Biochemist: The target is 5-hydroxyisourate hydrolase from Streptomycetaceae: MSSSRTPHASVSTHILDTSAGRPAEGVAVELSARGTAGRWEPLGDGKTDADGRCTDLPALPDGTTHGRLRFAVEPYLSSRPAGDAVFFPEVTVTFAVAPGEHHHVPLLLSPYGYSVYRGS

The starting design is an 87-residue minibinder: MSEVLKIVNQLPDDFRARFYRVFRRRGADPDNDLQVFEAVREFLEQAVGLPKRLQGLKNLILYLLDNEDYEDAQAVIRQYVQAAAAQ

A model of the two together, with the target as the first chain:
Amino acid sequence: MSSSRTPHASVSTHILDTSAGRPAEGVAVELSARGTAGRWEPLGDGKTDADGRCTDLPALPDGTTHGRLRFAVEPYLSSRPAGDAVFFPEVTVTFAVAPGEHHHVPLLLSPYGYSVYRGS
Amino acid sequence: MSEVLKIVNQLPDDFRARFYRVFRRRGADPDNDLQVFEAVREFLEQAVGLPKRLQGLKNLILYLLDNEDYEDAQAVIRQYVQAAAAQ
Repeated sequence: MSSSRTPHASVSTHILDTSAGRPAEGVAVELSARGTAGRWEPLGDGKTDADGRCTDLPALPDGTTHGRLRFAVEPYLSSRPAGDAVFFPEVTVTFAVAPGEHHHVPLLLSPYGYSVYRGS
Repeated sequence: MSEVLKIVNQLPDDFRARFYRVFRRRGADPDNDLQVFEAVREFLEQAVGLPKRLQGLKNLILYLLDNEDYEDAQAVIRQYVQAAAAQ
């Protein structure tokens, strides 16, 4: 008799710094949603914690067909003495949303490369 | 065969031989994800003299395994295998 009647889709992320070998703390993450009308609506933002996770992203509204995460990575990358200029100031990922599902969308980040995938 | 074992099987021969020495000694079941992950942990813990890229990936995998974050660990293991093959 749990409250599993919550049909809202949800999003989580995990930012992992593959060059430093640790989670990326303090990265601003913005979530936006789009329905069939095709207009992006900003939902909110958060910052990654010491484990590189963002736990305060809002639930996706009913009728959302696509989500978008923007990872503002420049302040994080520039705080490391890796190079003269930051190559990726941000990473933006658009993904399809399945109603009622959780979407774990981690970012594996390094100064000159990144990977994004859907977790379960 | 577990998905993580399929990934590990793509390691270069010398890496894979060292992994299977651990895997067999532990008696790990190839169909049991958790037992395969524990074999990966030990394999990585015993790795010495790694190039910088592999050392970083090893550290991240061990961190993720310590947190029982197995899906993310699997993704980083895939990057480790790819980096090892590019040696």

Structural biologist: Every structure and binding effect we discuss is computed, not measured.

Biochemist: Would changing the binder's Asp72 to Phe give me a better binder?

Structural biologist: No, a far worse one is predicted. Asp72, on helix 5, hydrogen-bonds to the target's His14, His104 and Tyr117. With Phe, no reliable binding position emerges, probably because a bulky ring cannot satisfy that polar cluster.

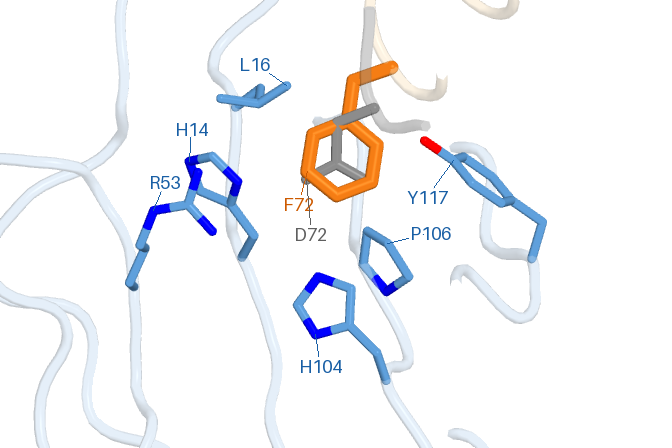
Asp72 to Phe, with the old side chain gray, the new one orange, and target residues including His14, His104 and Tyr117 blue. The close-ups each come from a single predicted structure, whose polar contacts are dashed; the text counts only contacts that most of the models share.

Biochemist: Does Asp69 to Phe, together with Val76 to Ile, cost us anything?

Structural biologist: Yes, much predicted binding is lost. In the parent, loop residue Asp69 hydrogen-bonds to target His14 and forms a salt bridge with target Arg53, while Val76 on helix 5 rests against target Leu108. The variant has no trustworthy placement. Losing the charge pair may matter, but neither change is isolated.

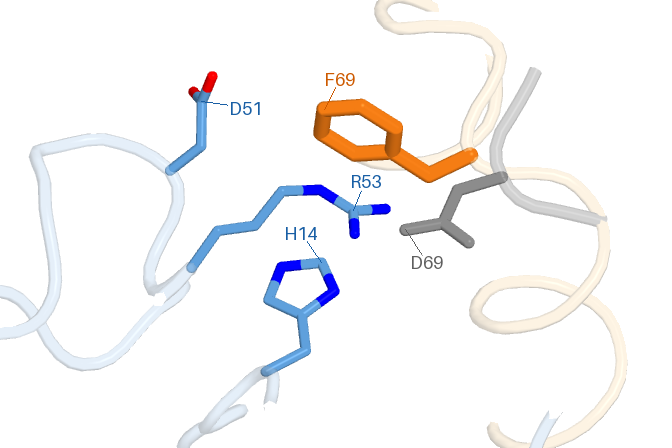
Asp69 to Phe, with target His14, Asp51 and Arg53.

Biochemist: Before I order Leu60 to Trp, does it hurt binding?

Structural biologist: Yes, predicted binding suffers badly. Leu60, on helix 4, nestles among the target's Leu16, Thr18, Gly21 and Arg22. Trp is presumably too large for that space, and the complex becomes uncertain.

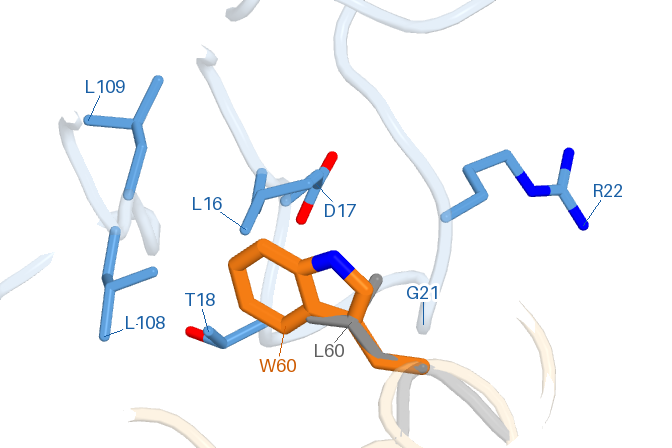
Leu60 to Trp, laid onto the parent's pose, with target Leu16, Thr18, Gly21 and Arg22.

Biochemist: Does the Glu71 to Gln variant retain, exceed or fall short of the parent's binding?

Structural biologist: It roughly retains it in the prediction, so the parent stays. Glu71, on helix 5, touches target Gly119 and Ser120 and hydrogen-bonds to the latter. Gln only leans on that serine, suggesting that the charge and those bonds add little.

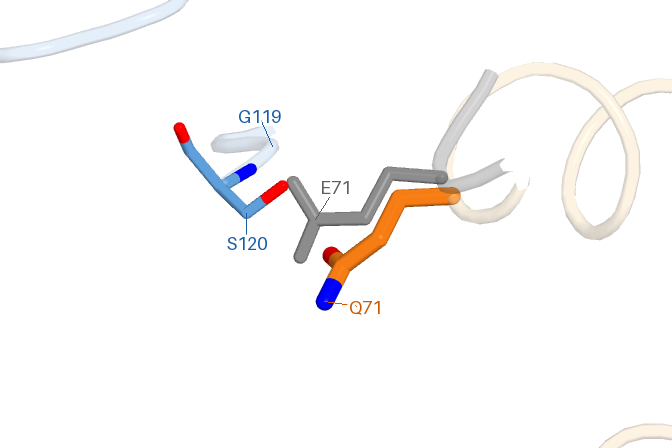
Glu71 to Gln, with target Gly119 and Ser120.

Biochemist: Does Asp72 to Asn push affinity up or down?

Structural biologist: Down, as computed. Asn still hydrogen-bonds to target His14 and Tyr117 and now touches Leu16, but loses the bond to His104. Since the shape scarcely differs, the carboxylate itself seems to suit these histidines.

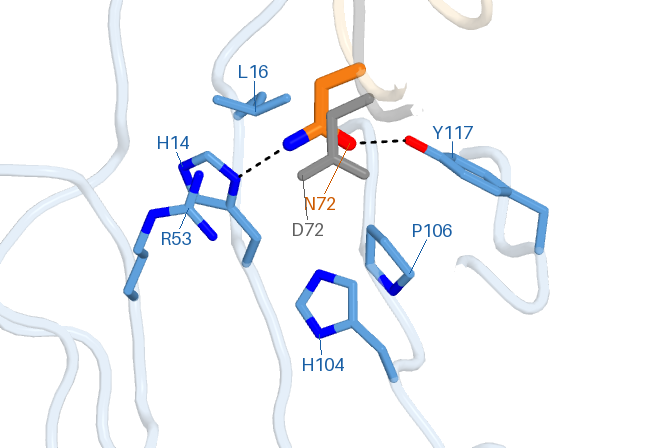
Asp72 to Asn, with target His14, Leu16, His104 and Tyr117.

Biochemist: Would you expect Asn67 to Lys, with Glu71 to Ser, to loosen the binder's hold?

Structural biologist: No, the predicted hold tightens, and this variant becomes the parent. Asn67, on helix 4, has no lasting target contact, whereas Lys reaches target Asp51 to form a salt bridge. Ser71 keeps the hydrogen bonds to target Ser120 without Glu's packing. The bridge is a plausible cause, though the changes come together.

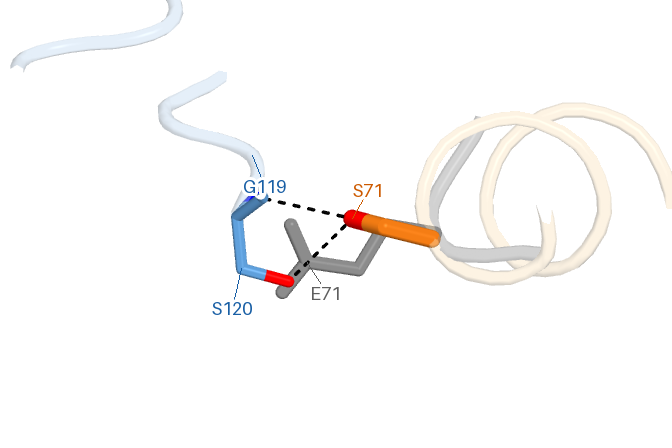
Glu71 to Ser, with target Gly119 and Ser120.

Biochemist: Would ordering Glu45 to Gln give me a better binder than I have now?

Structural biologist: No, an equivalent one is predicted, and the change is not kept. Position 45, on helix 3, makes no persistent contact with the target as either residue.

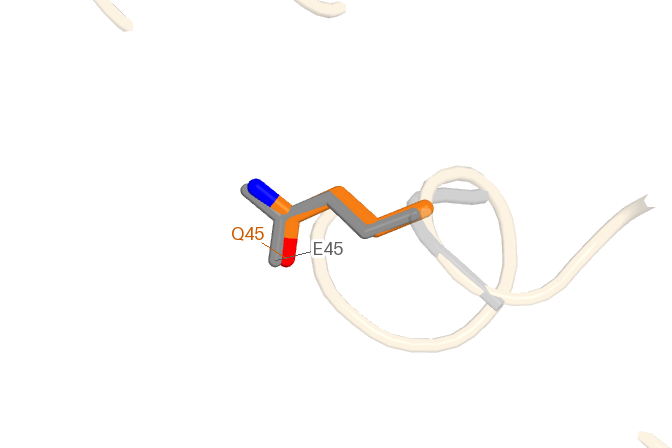
Glu45 to Gln, with no target residue close enough to draw.

Biochemist: Is there a cost to combining Leu64 to Arg with Asp69 to Arg?

Structural biologist: Yes, a large loss of predicted binding. The parent's Leu64, on helix 4, lies against target Leu16, and its Asp69 pairs with target Arg53. The variant cannot be placed reliably. Burying a charge at a hydrophobic contact could be responsible, as could setting arginine against arginine.

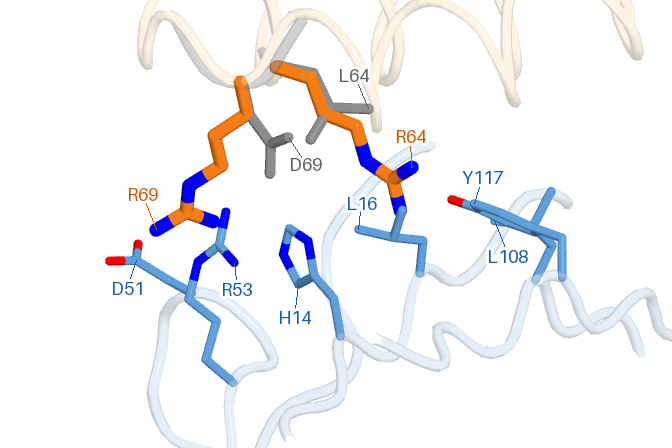
Leu64 to Arg and Asp69 to Arg, laid onto the parent's pose, with target His14, Leu16, Asp51 and Arg53.

Biochemist: Before Asp72 to Leu goes on the order sheet, does it hurt?

Structural biologist: Yes, modelled binding suffers. Leu trades Asp's hydrogen bonds for packing against target His14, Leu16, Pro106 and Leu108. Binder Tyr63 gains a bond to the backbone of target Asp51, but Ser71 loses its bonds to target Ser120, and Gln79 its packing against target Leu108. Nonpolar contact apparently cannot replace the polar network.

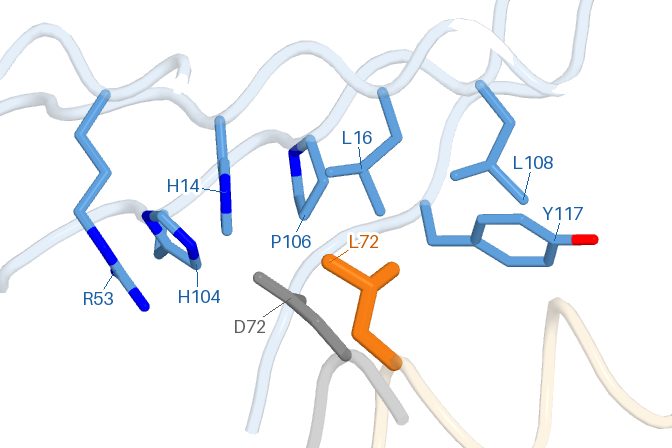
Asp72 to Leu, with target His14, Leu16, Pro106 and Leu108.

Biochemist: Does Val76 to Met match, exceed or fall short of the parent?

Structural biologist: It falls far short in predicted binding. In this parent Val76 only grazes target Leu16 and Leu108. Met presses against both, but binder Gln79 loses its hydrogen bond to target Ser115. The longer side chain may crowd its neighbour, so more contact need not mean a better fit.

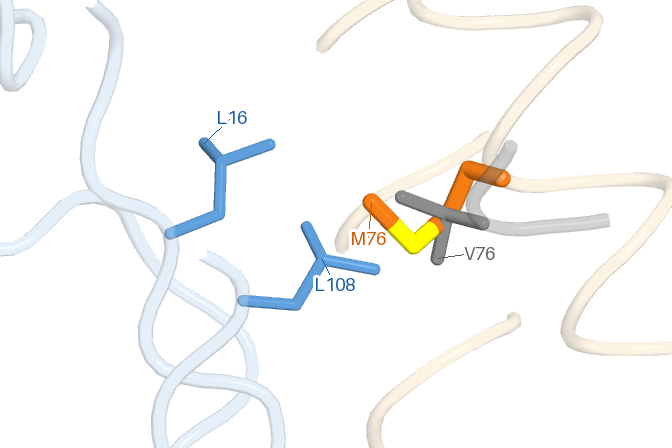
Val76 to Met, with target Leu16 and Leu108.

Biochemist: Which way does affinity move with Lys67 to Met plus Ser71 to His?

Structural biologist: Sharply down, by prediction. Uncharged Met merely brushes target Asp51, where Lys makes a salt bridge. His71 touches and hydrogen-bonds to target Ser120, but lacks Ser's bond to its backbone. I suspect the missing bridge, though His may contribute.

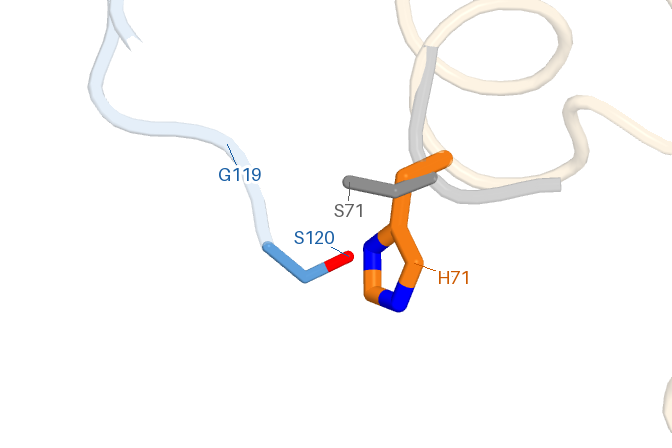
Ser71 to His, with target Gly119 and Ser120.

Biochemist: Would Lys67 to Ile alone loosen the hold?

Structural biologist: Yes, the modelled hold loosens. Ile gives up the salt bridge to target Asp51 and only skims target Arg53. This single change supports the idea that Lys67 helps through its charge and reach.

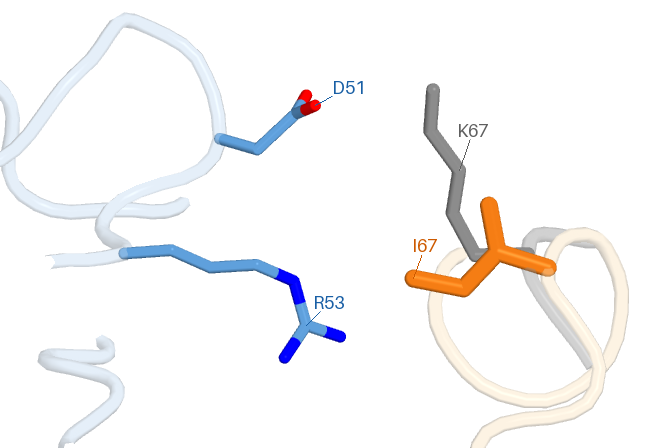
Lys67 to Ile, with target Asp51 and Arg53.

Biochemist: Would Asn59 to Ser together with Asp72 to Leu make a better binder?

Structural biologist: No, a worse one is expected. On helix 4, the shorter Ser59 nearly loses Asn's contact with target Gly21. Leu72 again replaces hydrogen bonds with packing, here against target His14, Leu16, Pro106 and Tyr117. Binder Tyr63 gains a backbone bond to target Asp51, but Asp69 loses its bridge to target Arg53, Ser71 its backbone bond to target Ser120, and Gln79 its packing against target Leu108. Leu72 is unfavorable alone, so Ser59 need not be at fault.

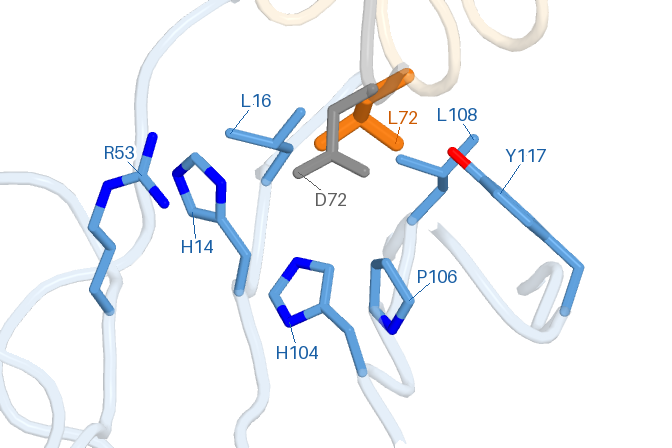
Asp72 to Leu, with target His14, Leu16, Pro106 and Tyr117.

Biochemist: Does Ala75 to Leu cost us any binding?

Structural biologist: No, it gains predicted binding and becomes the parent. Ala75, on helix 5, touches target Tyr117, while Leu reaches Pro106 as well. Covering those rings with a larger hydrophobic group seems to outweigh the hydrogen bonds lost from binder Ser71 to target Ser120 and from binder Asp72 to target Tyr117.

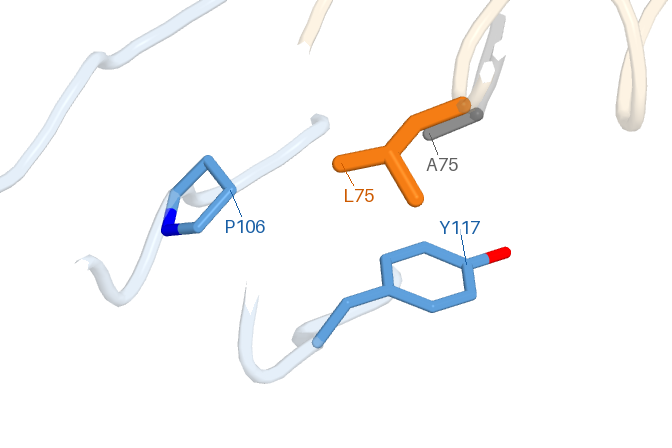
Ala75 to Leu, with target Pro106 and Tyr117.

Biochemist: Before I add Ser71 to Arg, does it do any harm?

Structural biologist: Yes, computed binding suffers. Ser71 now hardly reaches target Ser120. Arg lies against target His104 but brings its positive charge near target Arg53, and repulsion probably outweighs the added contact.

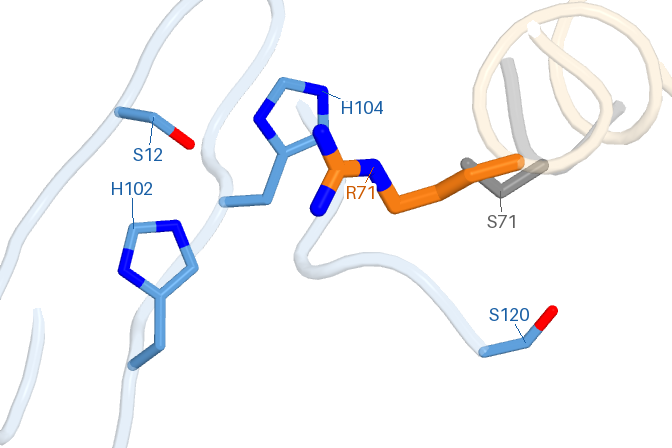
Ser71 to Arg, with target Ser12, His102, His104 and Ser120.

Biochemist: Does Asn59 to Gln retain the parent's binding, exceed it or fall short?

Structural biologist: It is predicted to retain it, and the parent stays. Gln settles against target Gly21, which Asn only grazes in this parent, but that closer contact brings no evident benefit.

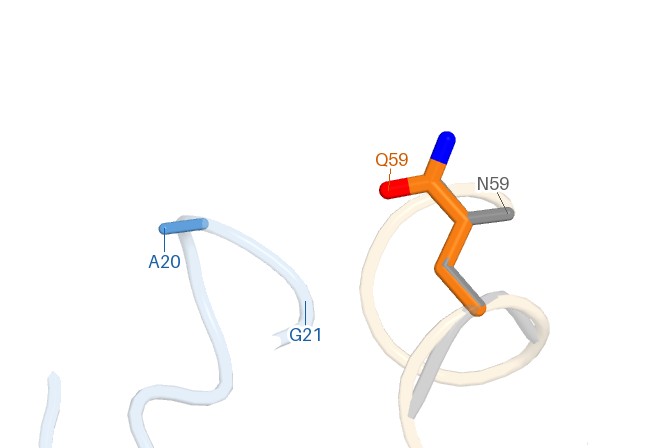
Asn59 to Gln, with target Ala20 and Gly21.

Biochemist: Does Gln79 to Tyr send affinity up or down?

Structural biologist: Far down, in the prediction. Gln79, on helix 5, lies against target Leu108 and hydrogen-bonds to Ser115. Tyr keeps the leucine contact and adds target Thr18, but loses the bond. Its rigid ring probably cannot put a polar group where Gln does.

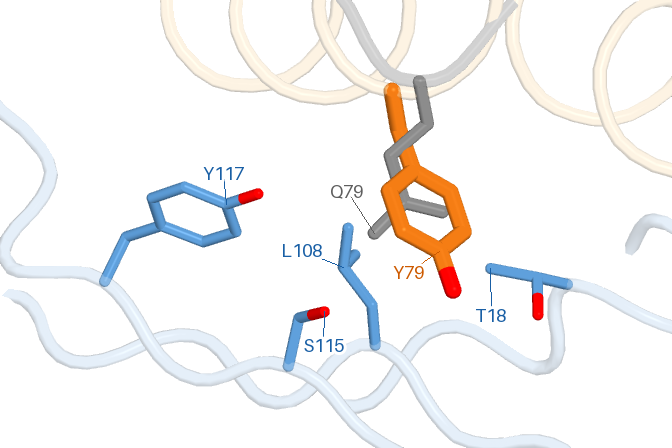
Gln79 to Tyr, with target Thr18, Leu108, Ser115 and Tyr117.

Biochemist: Would you expect Gly56 to Ala to loosen the hold?

Structural biologist: No, the computed hold tightens, and the change is kept. Gly56, on helix 4, only skims target Thr18, Ser19 and Gly21, whereas Ala sets a methyl group against Ser19. Alanine also favors helices more than glycine does, which may help.

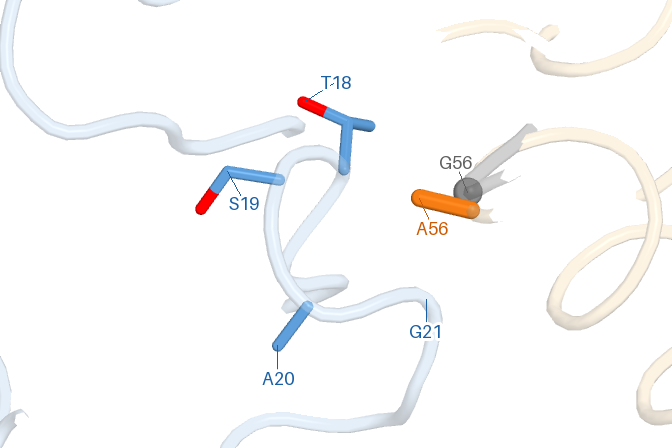
Gly56 to Ala, with target Thr18, Ser19, Ala20 and Gly21.

Biochemist: Which variant ranks best overall?

Structural biologist: The one carrying Gly56 to Ala, Asn67 to Lys, Glu71 to Ser and Ala75 to Leu. It is predicted to bind far better than the starting design, with a confidently modelled interface: MSEVLKIVNQLPDDFRARFYRVFRRRGADPDNDLQVFEAVREFLEQAVGLPKRLQALKNLILYLLDKEDYSDAQLVIRQYVQAAAAQ

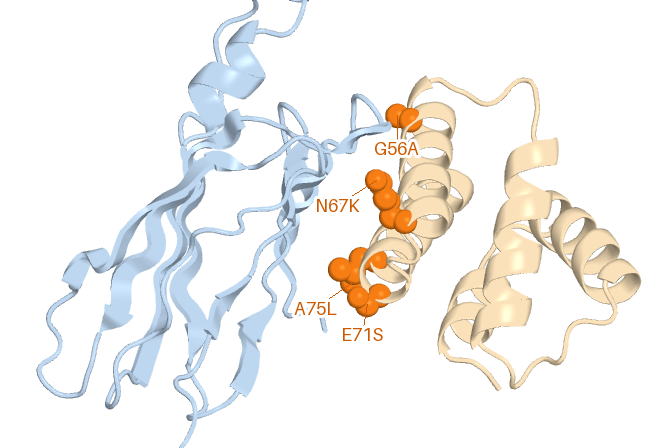
The whole final complex, with the target pale blue, the binder pale orange and side chains that differ from the start as orange spheres.

Biochemist: So what does this target want from a binder?

Structural biologist: The predictions favor closely fitted hydrophobic side chains on helices 4 and 5. The binder's Ala56, Leu57, Leu60 and Leu64 cover the target's stretch from Leu16 to Arg22, and its Leu75 covers target Pro106 and Tyr117.

They also favor specific polar partners. Binder Tyr63 rests on target Pro23 and hydrogen-bonds to target Asp51, which also pairs with the positive Lys67. Binder Asp69 meets target His14 and Arg53, Asp72 offers a carboxylate to target His14 and His104, and Gln79 an amide to target Ser115.

Binder positions 45, 59 and 71 tolerate Gln. The predictions argue against more bulk at 60, 76 or 79, replacing Asp72, a hydrophobic residue at 67, and Arg at 71. Replacing Leu64 or Asp69 also looks risky, though that evidence comes only from paired changes.